# Fitting an antibody to the end of a helix

The end of a helix poses a mixed chemical problem. Its nonpolar side chains need cover from water, while its exposed backbone and polar side chains need hydrogen-bond partners if they are to be buried. A binder has to supply both within a small area. Here the target is an ANR family transcriptional regulator from Vibrio, possibly a single domain of it, and the binder is an antibody Fv.

Target sequence: MNFSYLKSASIACELEKQHDWSEACEAWQSAFALAKEGSPQAHWAHARFEFCLGRVRSRRQCPVLKKQDMWHKRRVSG

Starting design: VH: QITLKESGPTLVKPTQTLTLTCTFSGFSFSSGVVIISWIRQPPGKALEWLASIFNSDLKLYNPSLKSRLTVTKDTSKNQVVLTMTNMDPVDTATYYCARYTRNGLAYWGQGTLVTVSS VL: DIQMTQSPSSLSTSVGDRVTITCRASQDVRRLVAWYQQKPGKAPKLLIYDASRLQSGVASRFSGSGSGTDFTFTISSLQPEDVATYFCQQSYYEPLTFGQGTKLEIK

Here is the predicted structure of the unmutated complex.
């Protein structure tokens, strides 16, 4: 386990708690870059980045959506 | 102003347990990421990292010393406590507590010299 | 454990001279190297982090460079107050490890 990964991941977790989703994405990207390729830490950091990115994208999208259009998966629709 | 201060015995006999307390001010464990680290320096020698404790209560230990070290925190008192068992004369050193920030070990206590002698 | 090997172990030079200290990591530590100054009887002081970034409040004559395994610390023009021991530290691997130090003196 590398110290700098743990530090960056801790910062990212705190930003998630504060709902600072864009900043959390950046911190998780930093954690991912610090993790050894293919490690559980790299997989976790990537998963958290994807989660935070989904939160950022949901905020940018108009809340008026078709009532049948659920946000079960990310959509590339613009 | 951020400050840290080490306290505890300055003389310990071989085989005894050392307990050191780091008391800090100017920040708390409740306001964000906080990492408190213990580092020692034998006279005239290199610094050696001992342990770190995060505000999340994550604890990291130097593997070569892990069986002898325990680090804990008391959030209400702004304190971190290091315990090191089975002290030996080779453990004679100045012991520091420091805050590990995004930039590194940016804030250090003044250090306390612990002498291990019969 | 990652060994951080500094060179030279000691250095004596004149006020105004350029000082260069190197640190080699036994494995790739990315850019996660910091440099510290320690005067006798005092705690270390952080000067450089992330290989090349200057800590707030630190004089601009101090600089650092490198990545991977080879790192350099430079004082562009030595001042009398710079007499100290300097050492590097990597933070990529556990345990965190420090160089053995370079003692800097003025002739």
């Amino acid at each position: 386990m590398n110290f700098s990964y743990l530090k960056s991941a801790s910062i990212a977790c705190e930003l998630e708690k504060q709902h600072d989703w864009s900043e959390a994405c950046e911190a998780w990207q930093s954690a991912f870059a610090l993790a050894k390729e293919g490690s559980p830490q790299a997989h976790w950091a990537h998963a958290r980045f994807e989660f935070c990115l989904g939160r950022v994208r949901s905020r940018r999208q108009c809340p008026v959506l078709k009532k049948q259009d659920m946000w079960h998966k990310r959509r590339v629709s613009g | 102003q951020i400050t840290l201060k080490e306290s505890g015995p300055t003389l310990v006999k071989p085989t005894q347990t050392l307990t050191l307390t780091c008391t800090f001010s100017g920040f708390s464990f409740s306001s964000g990421v906080v990492i408190i680290s213990w580092i020692r320096q034998p006279p005239g020698k290199a610094l050696e990292w001992l342990a770190s404790i995060f505000n999340s209560d994550l604890k990291l230990y130097n593997p070569s010393l892990k069986s002898r070290l325990t680090v804990t925190k008391d959030t209400s008192k702004n304190q971190v406590v290091l315990t090191m068992t089975n002290m030996d004369p080779v453990d004679t050193a100045t012991y520091y507590c420091a805050r590990y920030t995004r930039n590194g070990l940016a804030y250090w206590g003044q250090g306390t010299l612990v002498t291990v002698s019969s | 454990d990652i060994q951080m090997t500094q060179s030279p172990s000691s250095l004596s030079t004149s006020v105004g001279d350029r000082v260069t200290i190197t640190c080699r990591a036994s494995q790739d530590v990315r850019r996660l190297v910091a440099w510290y100054q320690q005067k006798p009887g005092k705690a270390p002081k952080l000067l450089i982090y992330d290989a090349s970034r200057l800590q707030s409040g630190v004089a601009s004559r101090f600089s650092g460079s490198g990545s991977g395994t080879d790192f350099t610390f430079t004082i562009s023009s030595l001042q009398p107050e710079d007499v100290a021991t300097y050492f590097c530290q990597q933070s990529y691997y556990e345990p965190l490890t420090f160089g053995q130090g370079t003692k800097l003196e003025i002739k």

The structures and binding outcomes that follow are computational estimates, and none has been measured. Numbering runs sequentially along each chain, and antibody residues carry the label VH or VL.

The site comprises the target's N-terminal M1 and N2, the helix bearing F3, S4, L6, K7, S10, I11 and E14, and a second patch from A33 to K36. In the starting model, VH lies along the helix, while VL meets its beginning and reaches the second patch. Each round is compared with the baseline, the best design up to that point.

## CDR-L3 and target F3

Round 1 makes the mutation VL E94→W. The glutamate only grazes target M1 and F3. The variant is predicted to bind more weakly, so the baseline stands. Its bound structure is too uncertain to interpret. Tryptophan may be too bulky here, even beside nonpolar neighbours.

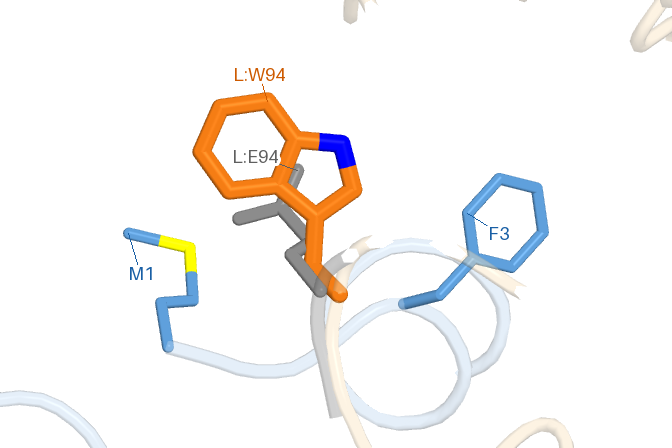
VL E94→W is shown near target M1 and F3, with the old side chain in gray, the new one in orange and target residues in blue. Here and below, any dashes link polar atoms that lie close in one sampled model; the text goes by what most predictions agree on, which may be fewer bonds.

Round 2 tests VL L96→T, at a leucine that rests against target F3. Predicted binding is weaker, and leucine stays. The model offers no reliable placement for this variant, but threonine is shorter and more polar, so it plausibly covers the phenyl ring less well.

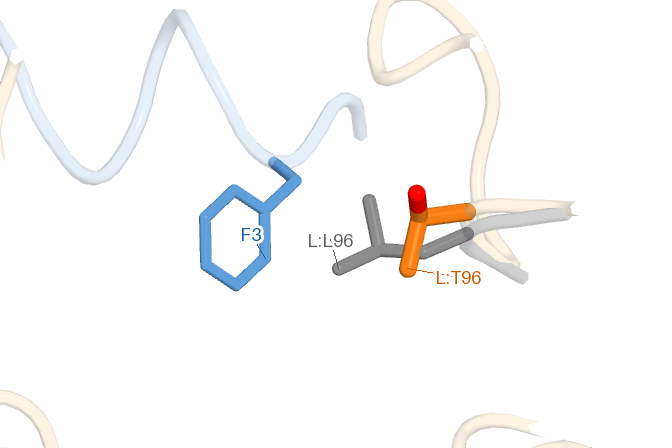
VL L96→T is shown beside target F3, with the variant superimposed on the earlier design's pose.

## CDR-H3 along the helix

Round 3 introduces VH R102→K. The arginine lies against target I11, and its backbone forms a hydrogen bond with target K7. The variant is predicted to bind about as tightly as the baseline and is not carried forward. Lysine keeps the backbone bond, which requires no particular side chain, and loses the I11 contact. That contact therefore seems to contribute little.

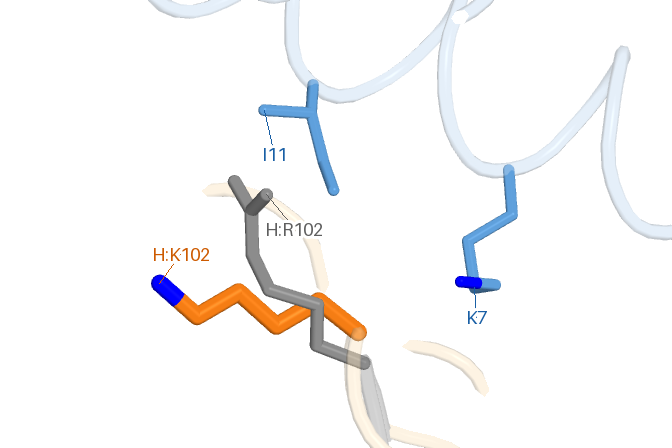
VH R102→K appears with target K7 and I11.

## CDR-L3 at the N-terminus

Round 4 combines VL Y93→L and VL E94→T. The tyrosine makes only glancing contact with target N2, as the glutamate does with target M1 and F3. The pair is predicted to bind more tightly and becomes the baseline.

VL L93 now sits against target N2. VL T94 contacts target M1 and F3, and hydrogen-bonds to the M1 backbone through both its own backbone and its hydroxyl. Elsewhere, VH F54 reaches target F3, VH L60 reaches target M1, and VL Y92 pairs backbones with target F3. VL S91 loses its hydrogen bonds to target S4, and VL L32 its contact with target L34. A closer fit around the N-terminus may outweigh these losses, although this round alone cannot assign credit to either mutation.

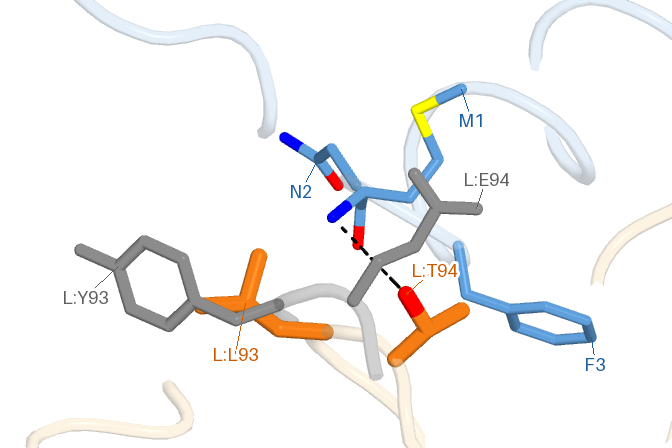
VL Y93→L and VL E94→T are drawn with target M1, N2 and F3.

Round 5 makes VL L93→D, replacing the leucine that lies against target N2. This design is predicted to bind more weakly and is set aside. Aspartate gains a hydrogen bond to the N2 backbone, but VL T94 loses its packing against target M1. The new bond probably fails to repay the lost packing and the cost of stripping water from a carboxylate.

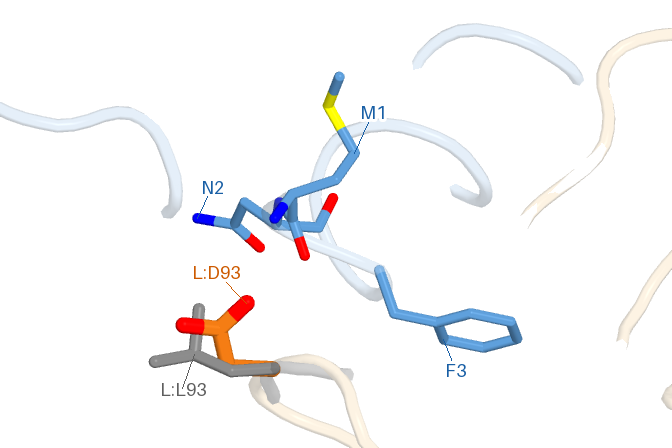
VL L93→D is shown alongside target M1, N2 and F3.

## CDR-H1 and CDR-H2 on the helix face

Round 6 pairs VH V33→Y with VH F54→N. The valine touches target S10 and I11, and the phenylalanine covers target F3, L6 and S10. The variant is predicted to bind far more weakly, and neither mutation is kept. No dependable bound structure emerges. Tyrosine could crowd the helix and asparagine could leave its nonpolar face uncovered, but their effects cannot be separated.

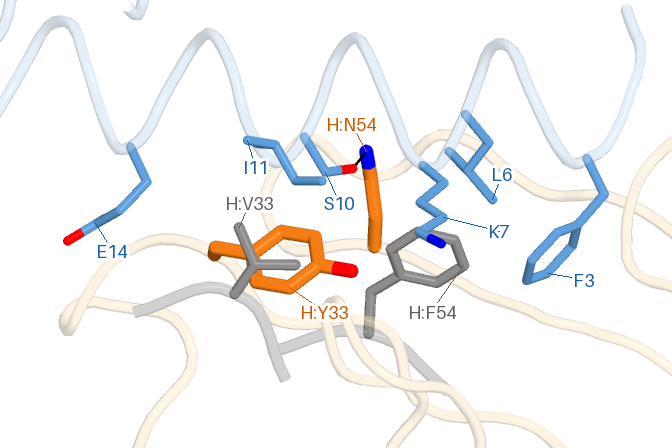
VH V33→Y and VH F54→N appear with target F3, L6, K7, S10, I11 and E14.

## CDR-L3 beside target M1 and N2

In round 7 the mutation is VL T94→K. Threonine contacts target M1 and F3 and bonds to the M1 backbone. Predicted binding becomes much weaker, so threonine remains. Lysine preserves the backbone pairing and packing with M1, but loses the side-chain hydrogen bond and the F3 contact. VH F54 also parts from target F3, and VH L60 from target M1. A long, charged side chain apparently cannot reproduce threonine's compact combination of hydroxyl and methyl groups.

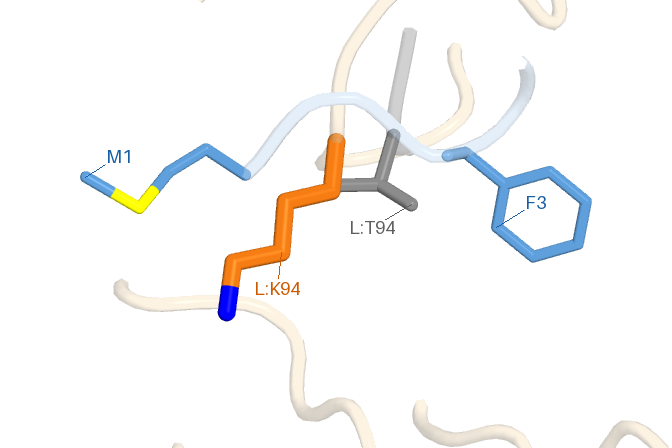
VL T94→K is drawn beside target M1 and F3.

Round 8 tries VL L93→S, again at the leucine touching target N2. The serine variant is predicted to bind more weakly and is dropped. Serine only skims target M1, N2 and F3, and again VH F54 loses target F3 and VH L60 loses target M1. Bulk at VL 93 may help hold the N-terminus where VH can reach it.

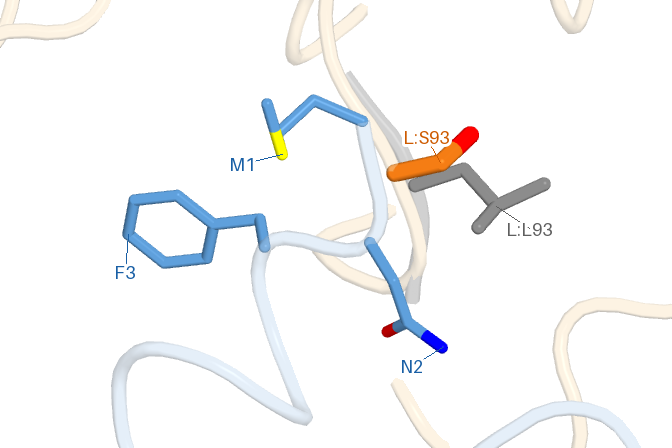
VL L93→S appears near target M1, N2 and F3.

## CDR-H2 over target F3 and L6

Round 9 makes VH L60→V, at a leucine that meets target M1, F3 and L6. Predicted binding is essentially unchanged, and the baseline keeps leucine. Valine still reaches M1 and F3 but no longer touches L6. That loss may be tolerated because VH F54 and VH L58 also cover this target leucine.

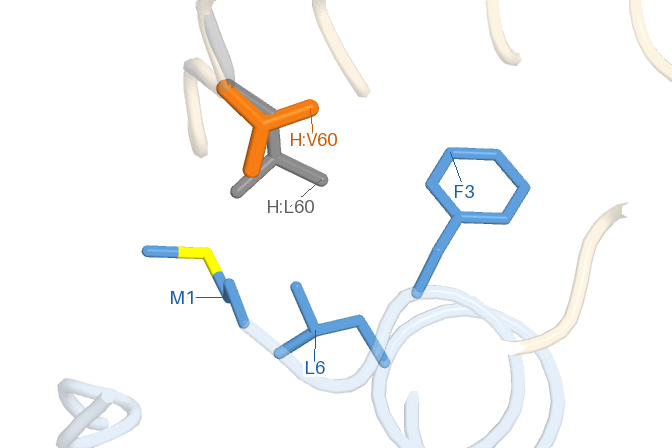
VH L60→V is shown with target M1, F3 and L6, with the old binder superimposed on the new pose.

Round 10 tests VH F54→T, changing the ring that spans target F3, L6 and S10. The design is predicted to bind far more weakly, and phenylalanine is retained. Threonine makes no consistent contact with the target, which suggests that a small polar side chain cannot bridge the distance to the helix.

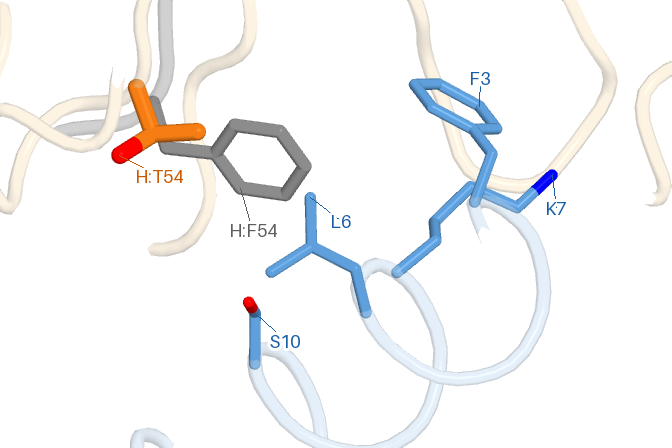
VH F54→T is drawn with target F3, L6, K7 and S10.

## The VL side of the interface

Round 11 makes VL L93→Y, exchanging the leucine against target N2 for the starting residue. This variant is predicted to bind more tightly and becomes the baseline. Tyrosine lies against both target M1 and N2 and hydrogen-bonds to N2. VL L32 gains contact with target S4, and VL Y92 bonds to the backbone of target L34. The broad ring probably supports the N-terminus better than leucine does.

This design differs from the start only by VL E94→T. The comparison isolates that mutation as favorable and suggests that round 4 improves despite its leucine.

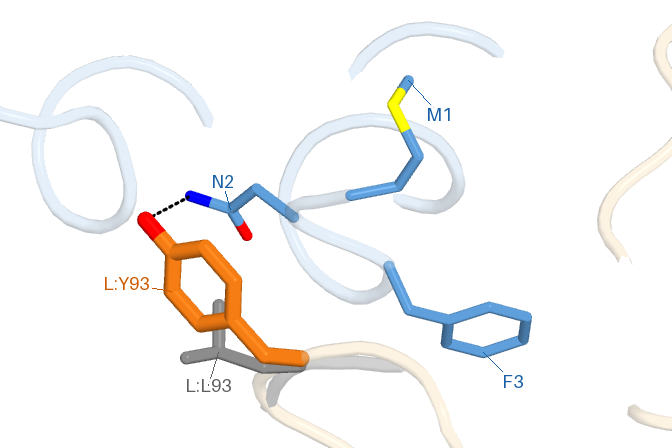
VL L93→Y is shown beside target M1, N2 and F3.

Round 12 introduces VL L32→V in CDR-L1, where the baseline's leucine touches target S4 and L34. Tighter binding is predicted, and valine is carried forward. It keeps only the S4 contact. VL R30 gains a hydrogen bond to the backbone of target A35, and VH N103 replaces the VH R102 backbone as a partner for target K7. The smaller side chain may let the antibody settle differently, since its own contacts do not explain the gain.

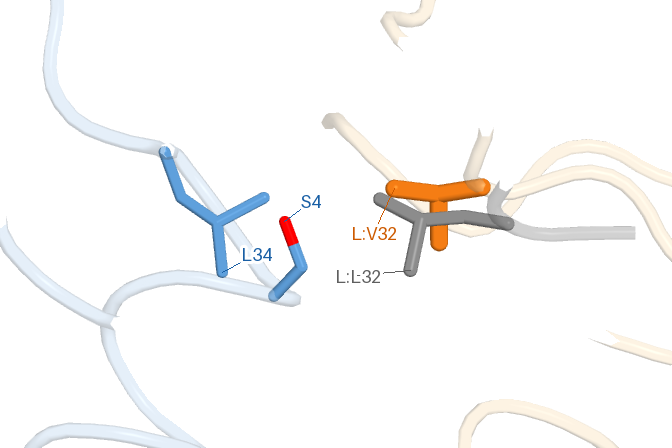
VL L32→V appears with target S4 and L34.

## Aromatic residues around the helix

Round 13 combines VH Y100→P and VL Y93→L. The VH tyrosine rests against target F3 and K7, and the VL tyrosine against target M1 and N2. The combination is predicted to bind far more weakly and is not kept.

Proline has no stable contact with the target, and leucine retains only N2. Hydrogen bonds from VH N103 to target K7 and from VL R30 to target A33 disappear. In exchange, the VH T101 backbone bonds to target K7, the VL Y92 backbone bonds to target S4, and VH R102 touches target I11. Proline removes a ring and may reshape CDR-H3, but leucine is already less favored than tyrosine at VL 93, so the loss cannot be assigned to proline alone.

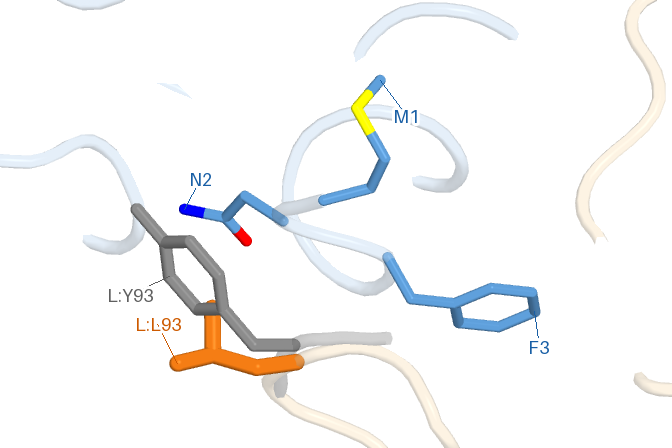
VL Y93→L is drawn near target M1, N2 and F3.

Round 14 makes VL Y93→S, at the ring lying against target M1 and N2. The prediction is much weaker binding, so tyrosine stays. Serine hydrogen-bonds to the M1 backbone, while VL R30 gains contact with target L34 and VL Y92 with target N2. As with aspartate, a new hydrogen bond seems a poor substitute for side-chain surface here.

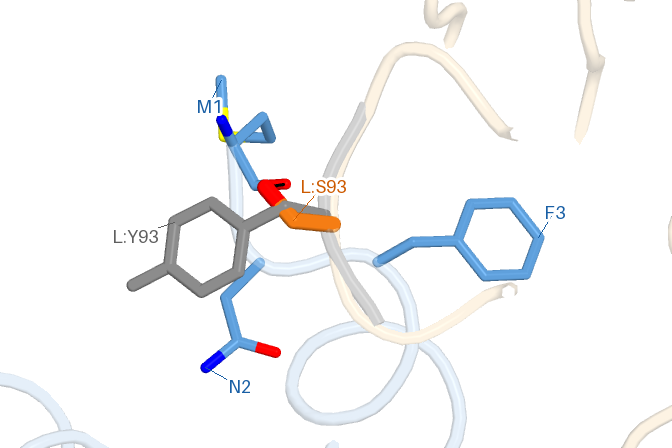
VL Y93→S is shown with target M1, N2 and F3.

Round 15 tests VH F54→R, at the phenylalanine covering target F3, L6 and S10. The variant is predicted to bind far more weakly, leaving the baseline unchanged. It cannot be placed on the target with confidence. Arginine has ample length, so the likely problem is putting a flexible, charged group where a nonpolar ring sits.

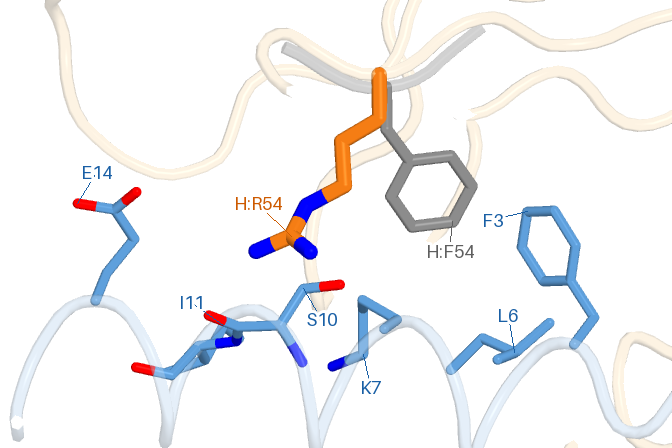
VH F54→R appears with target F3, L6, K7, S10, I11 and E14, with the variant superimposed on the earlier design's pose.

## The whole interface

The best design in the series is that of round 12. It differs from the start by VL L32→V and VL E94→T and is predicted to bind far more tightly, with a confidently modelled interface.

Final design: VH: QITLKESGPTLVKPTQTLTLTCTFSGFSFSSGVVIISWIRQPPGKALEWLASIFNSDLKLYNPSLKSRLTVTKDTSKNQVVLTMTNMDPVDTATYYCARYTRNGLAYWGQGTLVTVSS VL: DIQMTQSPSSLSTSVGDRVTITCRASQDVRRVVAWYQQKPGKAPKLLIYDASRLQSGVASRFSGSGSGTDFTFTISSLQPEDVATYFCQQSYYTPLTFGQGTKLEIK

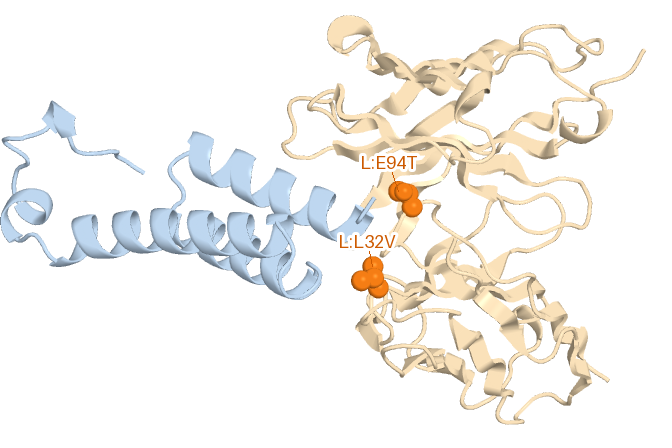
The final complex is shown with the target in pale blue, the binder in pale orange and the side chains that differ from the start as orange spheres.

Around target F3 and L6, the predictions favor nonpolar cover. Phenylalanine is preferred at VH 54 and leucine at VL 96, while VH 60 accepts leucine or valine. VH Y100 also covers target F3 and K7, and VH V33 covers target S10 and I11. Both are sensible to keep, although neither is tested alone.

At the target's N-terminus, the predictions favor a broad aromatic side chain at VL 93 and a compact threonine at VL 94, whose hydroxyl can bond to exposed backbone. Valine is preferred to leucine at VL 32. In the final model, VL R30 and VL Y92 add hydrogen bonds to the target backbone and VH N103 bonds to target K7, though these positions are never varied.

The predictions argue against polar or charged replacements at VH 54, threonine at VL 96, short polar residues at VL 93, and bulky or charged residues at VL 94. On this surface, they favor a new hydrogen bond when the packing around the N-terminus is preserved with it.